# Fitting a minibinder to a helical surface of a DUF2489 protein

How can a small protein grip a surface where greasy and charged groups sit side by side? The helical site on this DUF2489 domain-containing protein from Marinobacter lipolyticus mixes methionines and leucines with acids, bases and polar side chains, so a binder must cover the former without stranding the latter.

Target sequence: MISAISAIVACIATWISYRMYQDNRVLRRNDRIMGLRVRACELHSRASNVLNKFMLAAKFGPEPEADASIMSRYQGMMDITENLDALLVRAASDASNAGLDDMELSLRRIEGELQSNEQRLDLILERI

Starting minibinder, 89 residues: DPEDKLAFFTKEVEEVFDIFPASSKNFDSLDDDDFYYLFEKYKSLQQKFDKLIKKYLSDDDFYLSDEYYEARKIIYKFSRFLFRIMRKA

The predicted pose of the binder on its target:
Amino acid sequence: MISAISAIVACIATWISYRMYQDNRVLRRNDRIMGLRVRACELHSRASNVLNKFMLAAKFGPEPEADASIMSRYQGMMDITENLDALLVRAASDASNAGLDDMELSLRRIEGELQSNEQRLDLILERI
Amino acid sequence: DPEDKLAFFTKEVEEVFDIFPASSKNFDSLDDDDFYYLFEKYKSLQQKFDKLIKKYLSDDDFYLSDEYYEARKIIYKFSRFLFRIMRKA
Repeated sequence: MISAISAIVACIATWISYRMYQDNRVLRRNDRIMGLRVRACELHSRASNVLNKFMLAAKFGPEPEADASIMSRYQGMMDITENLDALLVRAASDASNAGLDDMELSLRRIEGELQSNEQRLDLILERI
Repeated sequence: DPEDKLAFFTKEVEEVFDIFPASSKNFDSLDDDDFYYLFEKYKSLQQKFDKLIKKYLSDDDFYLSDEYYEARKIIYKFSRFLFRIMRKA
């Protein structure tokens, strides 16, 4: 029969292992959440700057074709900023792995859309 | 206190809207000087909002607060108002 001392030691070791496992899971999840927030904040700042530049380009670009393209891009940039703010809220409330995976995919899609708009803005500003 | 800063920010935006209401026909034809005034106000307020987000990046209660929801809503209302003015040009 296992001695009472050996059984106590085994229970303590099991509890310590469980606590280390849980602590590691929490730290990894919090790192993912903070990473999402940092990236969303960076994209939000970039999007705001691009939005301001499109607003100025809309005012200085009276050509009908250029105006239609600029106005469509401005609306897209407004949508990007709204989506980034929604992700900041979601990152505060949705801790599931599936939720984090979806938020990471959304950030990649939004960054791609933002990069496309930045490239278009550069082309528009070169023609002015 | 983040809720107080958000409420103050919301009041700043509301004060601009009280002068230039977004749903009013009073803005049917704004001149370029009025547009640049509103644009500069929008840009300044947008920067303040970005600074608040950056300052409270790790604060979950900040993003879940009613004050954040109201601040977000009103700054985007301002952005849509400027978009509508541009479309009338």

Every structure and every effect on binding described here comes from computation, not experiment. Each candidate edits the incumbent, the best binder so far, and is compared with it.

## Lys54→Glu

Q: Binder Lys54, in helix 2, rests against target Cys41. In your opinion, does Lys54→Glu push predicted affinity up or down?

A: Neither, it seems, and the incumbent stays. Glutamate also rests against Cys41, suggesting that this contact is indifferent to charge.

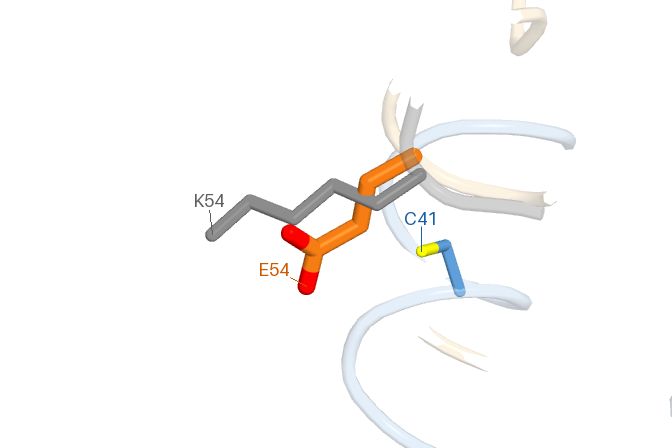
Lys54→Glu beside Cys41, with the old side chain gray, the new one orange and target residues blue. Dashes in these pictures mark polar contacts in a single prediction; the text goes by what most predictions agree on, which may be fewer bonds.

## Leu64→Phe

Q: Binder Leu64, in helix 3, touches target Ala92. Does Leu64→Phe improve predicted binding?

A: No, it makes it worse, and leucine stays. The ring reaches target Ser93 as well as Ala92, but may fit this spot less comfortably.

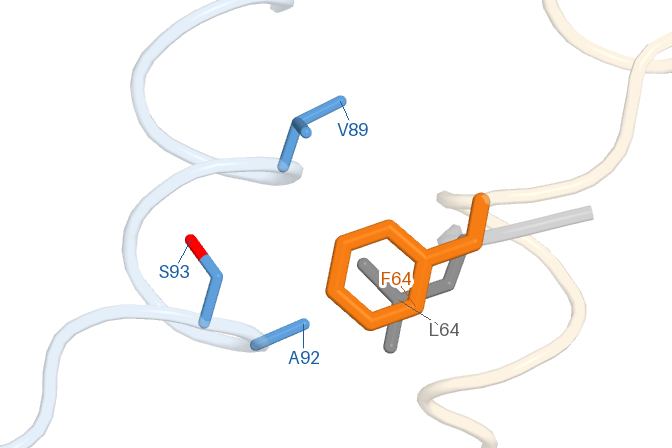
Leu64→Phe with target Val89, Ala92 and Ser93.

## Phe35→Trp/Arg72→Lys

Q: Binder Phe35, in helix 2, lies against target Met55 and Lys59, and binder Arg72, in helix 4, against target Asp85. If I introduce Phe35→Trp/Arg72→Lys, does predicted binding go down?

A: No, it goes up, and this candidate becomes the incumbent. Tryptophan leans on Lys59, though not Met55 in this model, while Lys72 keeps a positive charge beside Asp85. The broader ring may suit the hydrocarbon stem of Lys59, but neither edit can be credited alone.

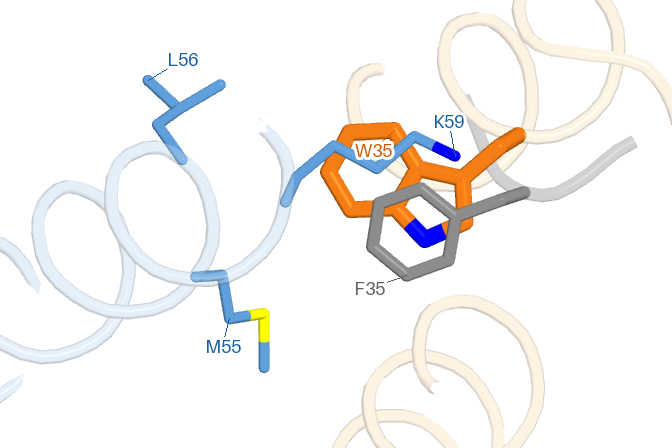
Phe35→Trp with target Met55, Leu56 and Lys59.

## Ser58→Tyr/Ser79→Asn

Q: Binder Ser58, in a loop, grazes target Met34 and Arg37. Binder Ser79, in helix 4, hydrogen-bonds to target Tyr74 and touches Met78. Is predicted binding enhanced by Ser58→Tyr/Ser79→Asn?

A: No, it is essentially unaltered, so neither edit is kept. Tyr58 covers target Met34 and Val38, but binder Leu57 loses Met34. Asn79 keeps both partners, giving up the backbone hydrogen bond to Tyr74. Gains and losses may cancel.

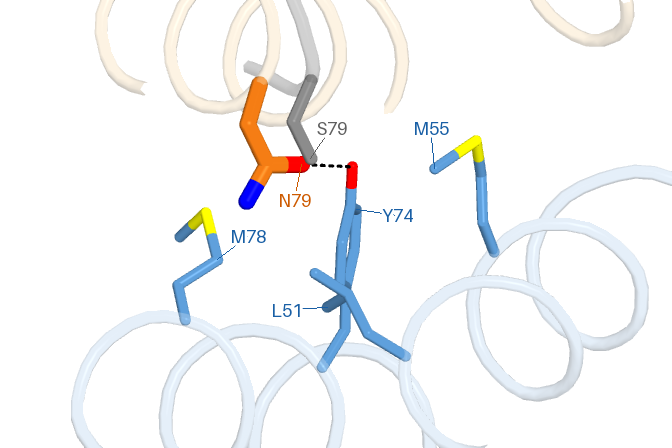
Ser79→Asn with target Leu51, Met55, Tyr74 and Met78.

## Asp59→Glu/Lys72→Val

Q: Binder Asp59, in the loop, brushes target Arg37, and binder Lys72 meets target Asp85. Would you expect Asp59→Glu/Lys72→Val to push affinity up or down?

A: Down, and far down, in the prediction; the incumbent stands. No reliable bound arrangement emerges. Valine removes a positive charge near Asp85 and glutamate lengthens a loop side chain, so either could be responsible.

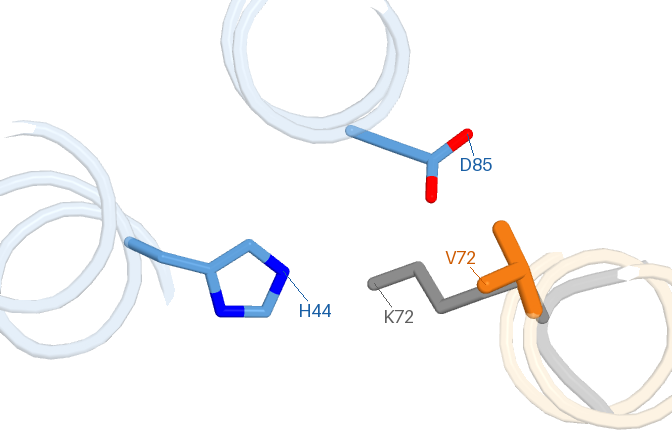
Lys72→Val, laid onto the incumbent's pose, with target His44 and Asp85.

## Lys72→Gln

Q: Binder Lys72 lies alongside target Asp85. Does Lys72→Gln alone improve predicted binding?

A: No, it makes it far worse, and lysine stays. The complex cannot be modelled with confidence. Glutamine is long and polar but neutral, so positive charge probably matters here, although lysine's modelled contact is not a salt bridge.

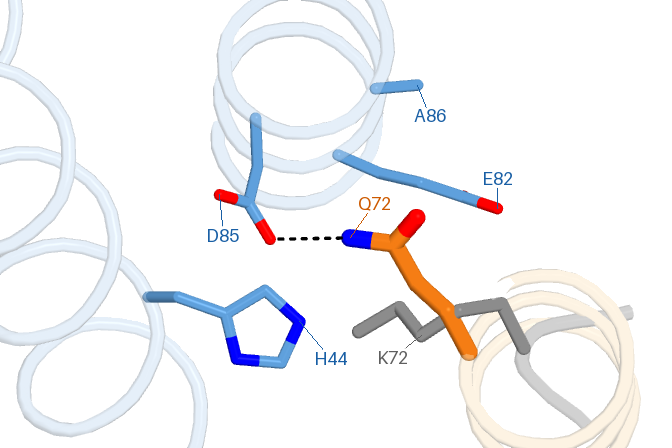
Lys72→Gln with target His44, Glu82, Asp85 and Ala86.

## Leu64→Glu

Q: Binder Leu64 sits against target Ala92. If I introduce Leu64→Glu, does predicted binding go down?

A: Yes, it drops, and the edit is discarded. Glutamate still touches Ala92, whose methyl group offers its charge nothing. Taken with phenylalanine, this suggests a preference for a medium-sized nonpolar side chain.

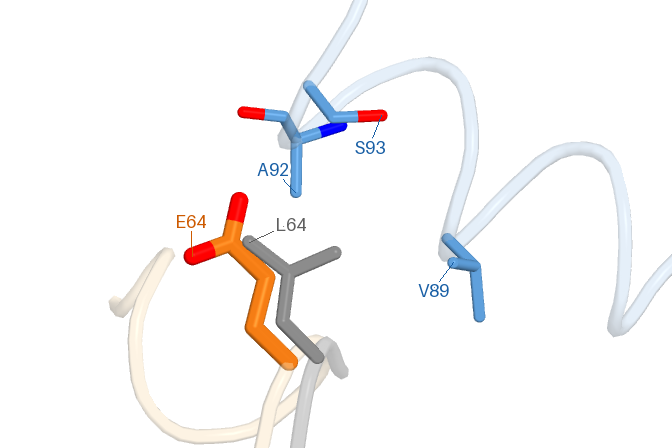
Leu64→Glu with target Val89, Ala92 and Ser93.

## Lys88→Arg

Q: Binder Lys88, in helix 4, has no lasting contact with the target. Is predicted binding enhanced by Lys88→Arg?

A: No, it is essentially unaltered, and the incumbent remains. Arginine keeps the charge and likewise finds no steady partner.

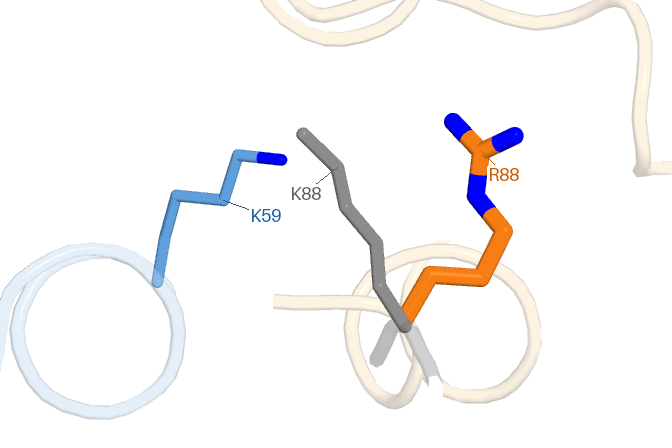
Lys88→Arg with target Lys59.

## Met86→Ala

Q: Binder Met86, in helix 4, contacts target Met55, Ala58 and Lys59. Which way do you think Met86→Ala moves predicted affinity?

A: Up, making this the new incumbent. Alanine gives up Met55 but retains Ala58 and Lys59. Elsewhere, binder Asp32 settles against target Lys59, binder Phe83 reaches target Ala58, and binder Tyr76 hydrogen-bonds to target His44. Removing bulk plausibly lets the helices seat more closely.

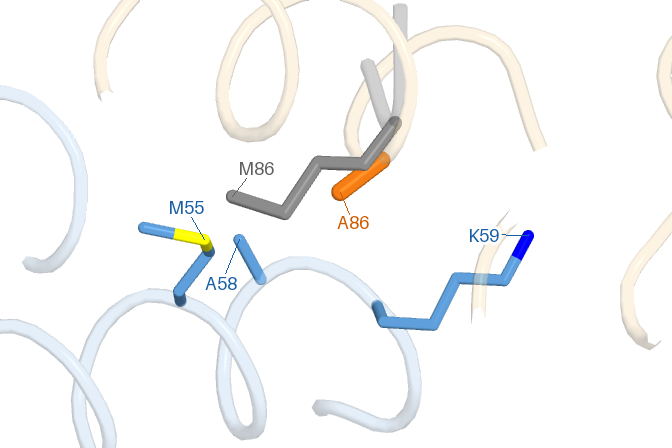
Met86→Ala with target Met55, Ala58 and Lys59.

## Gln46→Asn

Q: Binder Gln46, in helix 2, touches target Ser48 and hydrogen-bonds to Asn52. Does Gln46→Asn improve predicted binding?

A: No, it is roughly neutral, and glutamine stays. The shorter amide hydrogen-bonds to Ser48 instead of Asn52, apparently an even trade.

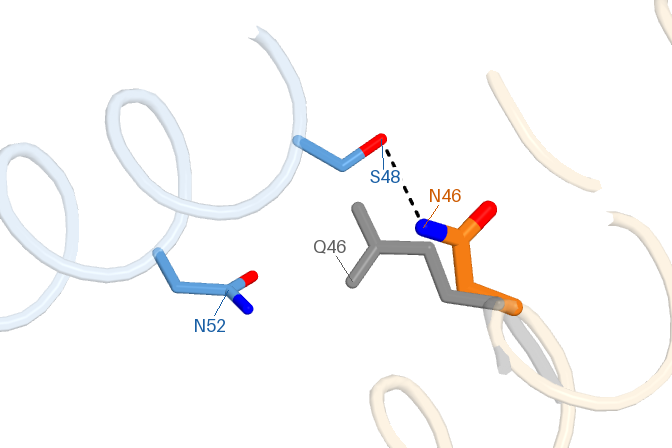
Gln46→Asn with target Ser48 and Asn52.

## Leu57→Val

Q: Binder Leu57, in the loop, nestles among target Met34, Arg37 and Val38, its backbone hydrogen-bonded to Arg37. If I introduce Leu57→Val, does predicted binding go down?

A: No, it goes up, and this candidate takes over as incumbent. Valine keeps those contacts and adds target Cys41. Binder Asp50 also gains a hydrogen bond to target Ser48, and binder Ile53 meets target His44. The compact side chain may let helix 2 draw closer.

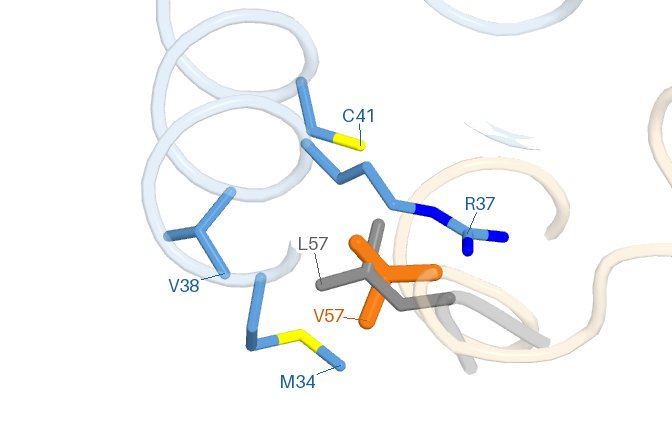
Leu57→Val with target Met34, Arg37, Val38 and Cys41.

## Asp50→Phe

Q: Binder Asp50, in helix 2, hydrogen-bonds to target His44 and Ser48. Is predicted binding enhanced by Asp50→Phe?

A: No, it is greatly diminished, and aspartate stays. The ring covers target His44, Ser45 and Ser48 but cannot replace the hydrogen bonds. Binder Tyr76 gains a hydrogen bond to the backbone of target Thr81, yet binder Asp32, Lys43 and Ile53 lose packing against target Lys59, Asn52 and His44, respectively. Bulk on this polar patch probably displaces the helix.

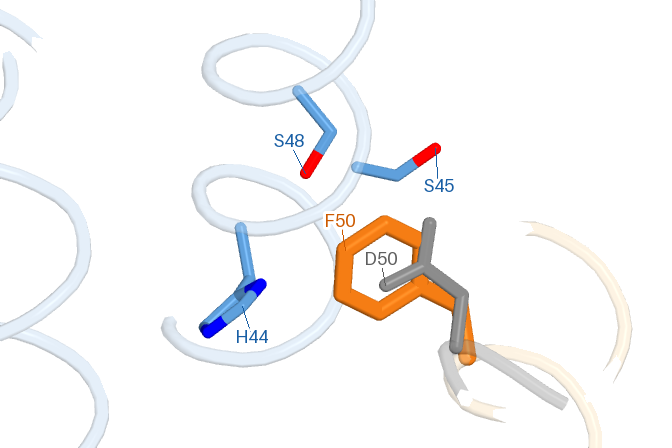
Asp50→Phe with target His44, Ser45 and Ser48.

## Ala7→Lys/Arg87→Met

Q: Binder Ala7, in helix 1, makes no steady target contact, and binder Arg87, in helix 4, just skims target Ala58. Do you expect Ala7→Lys/Arg87→Met to raise or lower affinity?

A: Neither, the model suggests, so the incumbent holds. Lys7 also stays out of the interface. Met87 lies against target Ala58, Asp67 and Met71, without evident benefit.

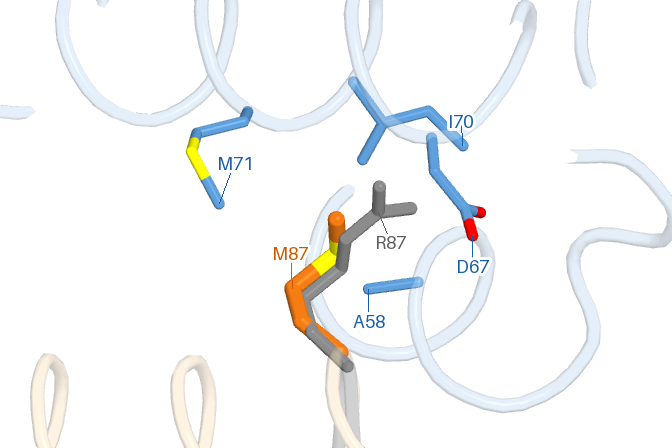
Arg87→Met with target Ala58, Asp67, Ile70 and Met71.

## Ser65→Leu/Lys72→Gln

Q: Binder Ser65, in a loop, has no regular target partner, while binder Lys72 adjoins target Asp85. Does Ser65→Leu/Lys72→Gln improve predicted binding?

A: No, it makes it far worse, and both edits are dropped. No trustworthy pose is found. Lys72→Gln did the same alone on an earlier incumbent, so it is the likely cause, and Leu65 does not rescue it.

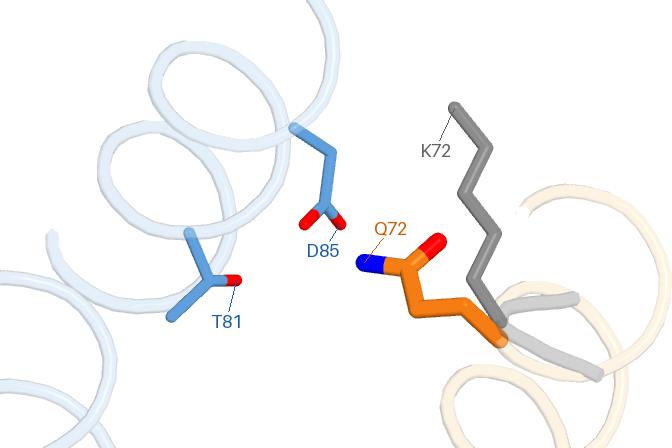
Lys72→Gln, laid onto the incumbent's pose, with target Thr81 and Asp85.

## Asp59→Trp

Q: Binder Asp59 makes only glancing contact with target Arg37. If I introduce Asp59→Trp, does predicted binding go down?

A: Yes, it drops steeply, and the incumbent stays. The binder's placement becomes uncertain, which so faint a contact does not explain. Aspartate may help shape the loop, a role that could also have been disturbed in the candidate carrying glutamate here.

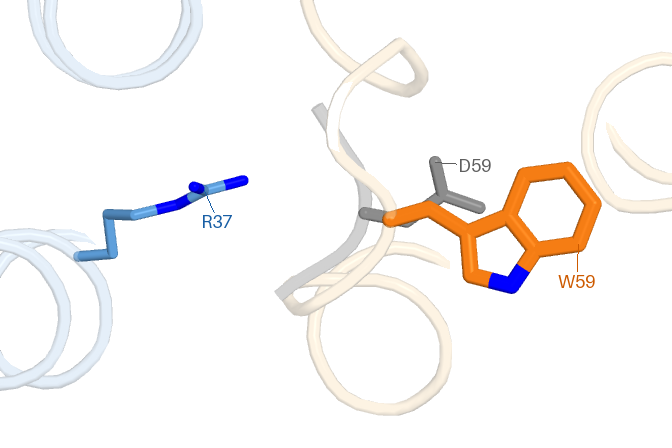
Asp59→Trp, laid onto the incumbent's pose, with target Arg37.

## Tyr76→Arg

Q: Binder Tyr76, in helix 4, hydrogen-bonds to target His44 and Asp85 and lies across Met78, Thr81, Glu82 and Asp85. Is predicted binding enhanced by Tyr76→Arg?

A: No, it is essentially unaltered, so tyrosine stays. Arginine hydrogen-bonds to target Thr81 and the Met78 backbone and forms a salt bridge with Glu82, while binder Arg80 loses its own bridge to Glu82. One polar network seems to replace another of similar worth.

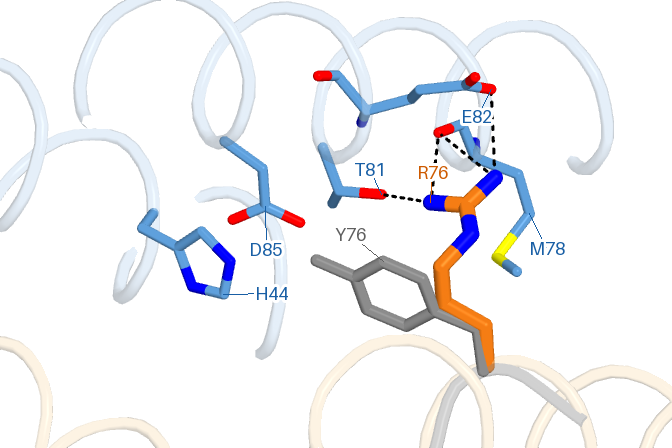
Tyr76→Arg with target His44, Met78, Thr81, Glu82 and Asp85.

## Gln46→Asn, with Val57 present

Q: Binder Gln46 now hydrogen-bonds to both target Ser48 and Asn52. In your view, does Gln46→Asn send predicted affinity up or down?

A: Neither, apparently, and the incumbent is unchanged. Asparagine retains only the bond to Ser48, so reaching Asn52 seems dispensable here.

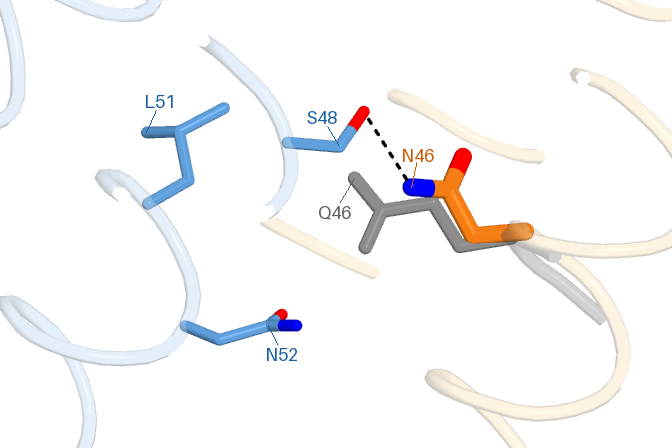
Gln46→Asn with target Ser48, Leu51 and Asn52.

## Arg87→Met

Q: Binder Arg87 lightly touches target Ala58. Does Arg87→Met by itself improve predicted binding?

A: No, it is roughly neutral, and arginine stays. Methionine again meets target Ala58, Asp67 and Met71. Its nonpolar contacts may be offset by losing a positive charge near Asp67.

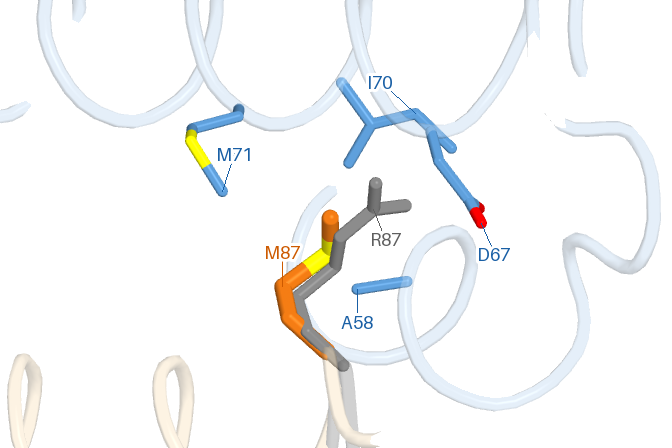
Arg87→Met with target Ala58, Asp67, Ile70 and Met71.

## What this target wants

The best design carries Phe35→Trp/Leu57→Val/Arg72→Lys/Met86→Ala. It is predicted to bind far better than the start, with a confidently modelled interface.

Final sequence: DPEDKLAFFTKEVEEVFDIFPASSKNFDSLDDDDWYYLFEKYKSLQQKFDKLIKKYVSDDDFYLSDEYYEAKKIIYKFSRFLFRIARKA

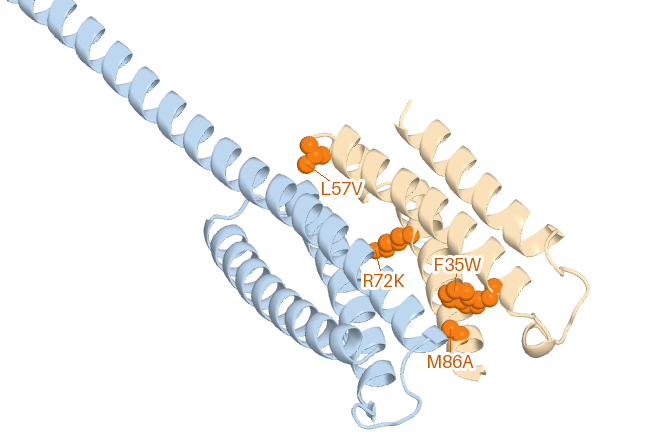
The final complex, with the target pale blue, the binder pale orange and side chains that differ from the start as orange spheres.

The predictions favor aromatic cover for the target's greasy surface. In the final model, binder Trp35 and Phe39 lie over target Met55 and Leu56, and binder Phe83 over target Ala58, Ile70, Met71 and Tyr74. They also favor compact side chains at close approaches: alanine at binder position 86, valine at 57, and leucine rather than a ring or an acid at 64.

The polar patches call for complementary partners: a positive charge at binder position 72 near target Asp85, and a small hydrogen-bonding residue such as aspartate at 50, facing target His44 and Ser48. Binder Asp32, Asp60 and Arg80 form modelled salt bridges with target Lys59, Arg37 and Glu82, respectively, though none is edited directly. Binder position 46 accepts either amide, and 76 accepts tyrosine or arginine.

The predictions argue against neutralizing binder position 72 or putting bulky rings at 50 or 59. Extra contact alone, as with methionine at 87, brings no computed gain.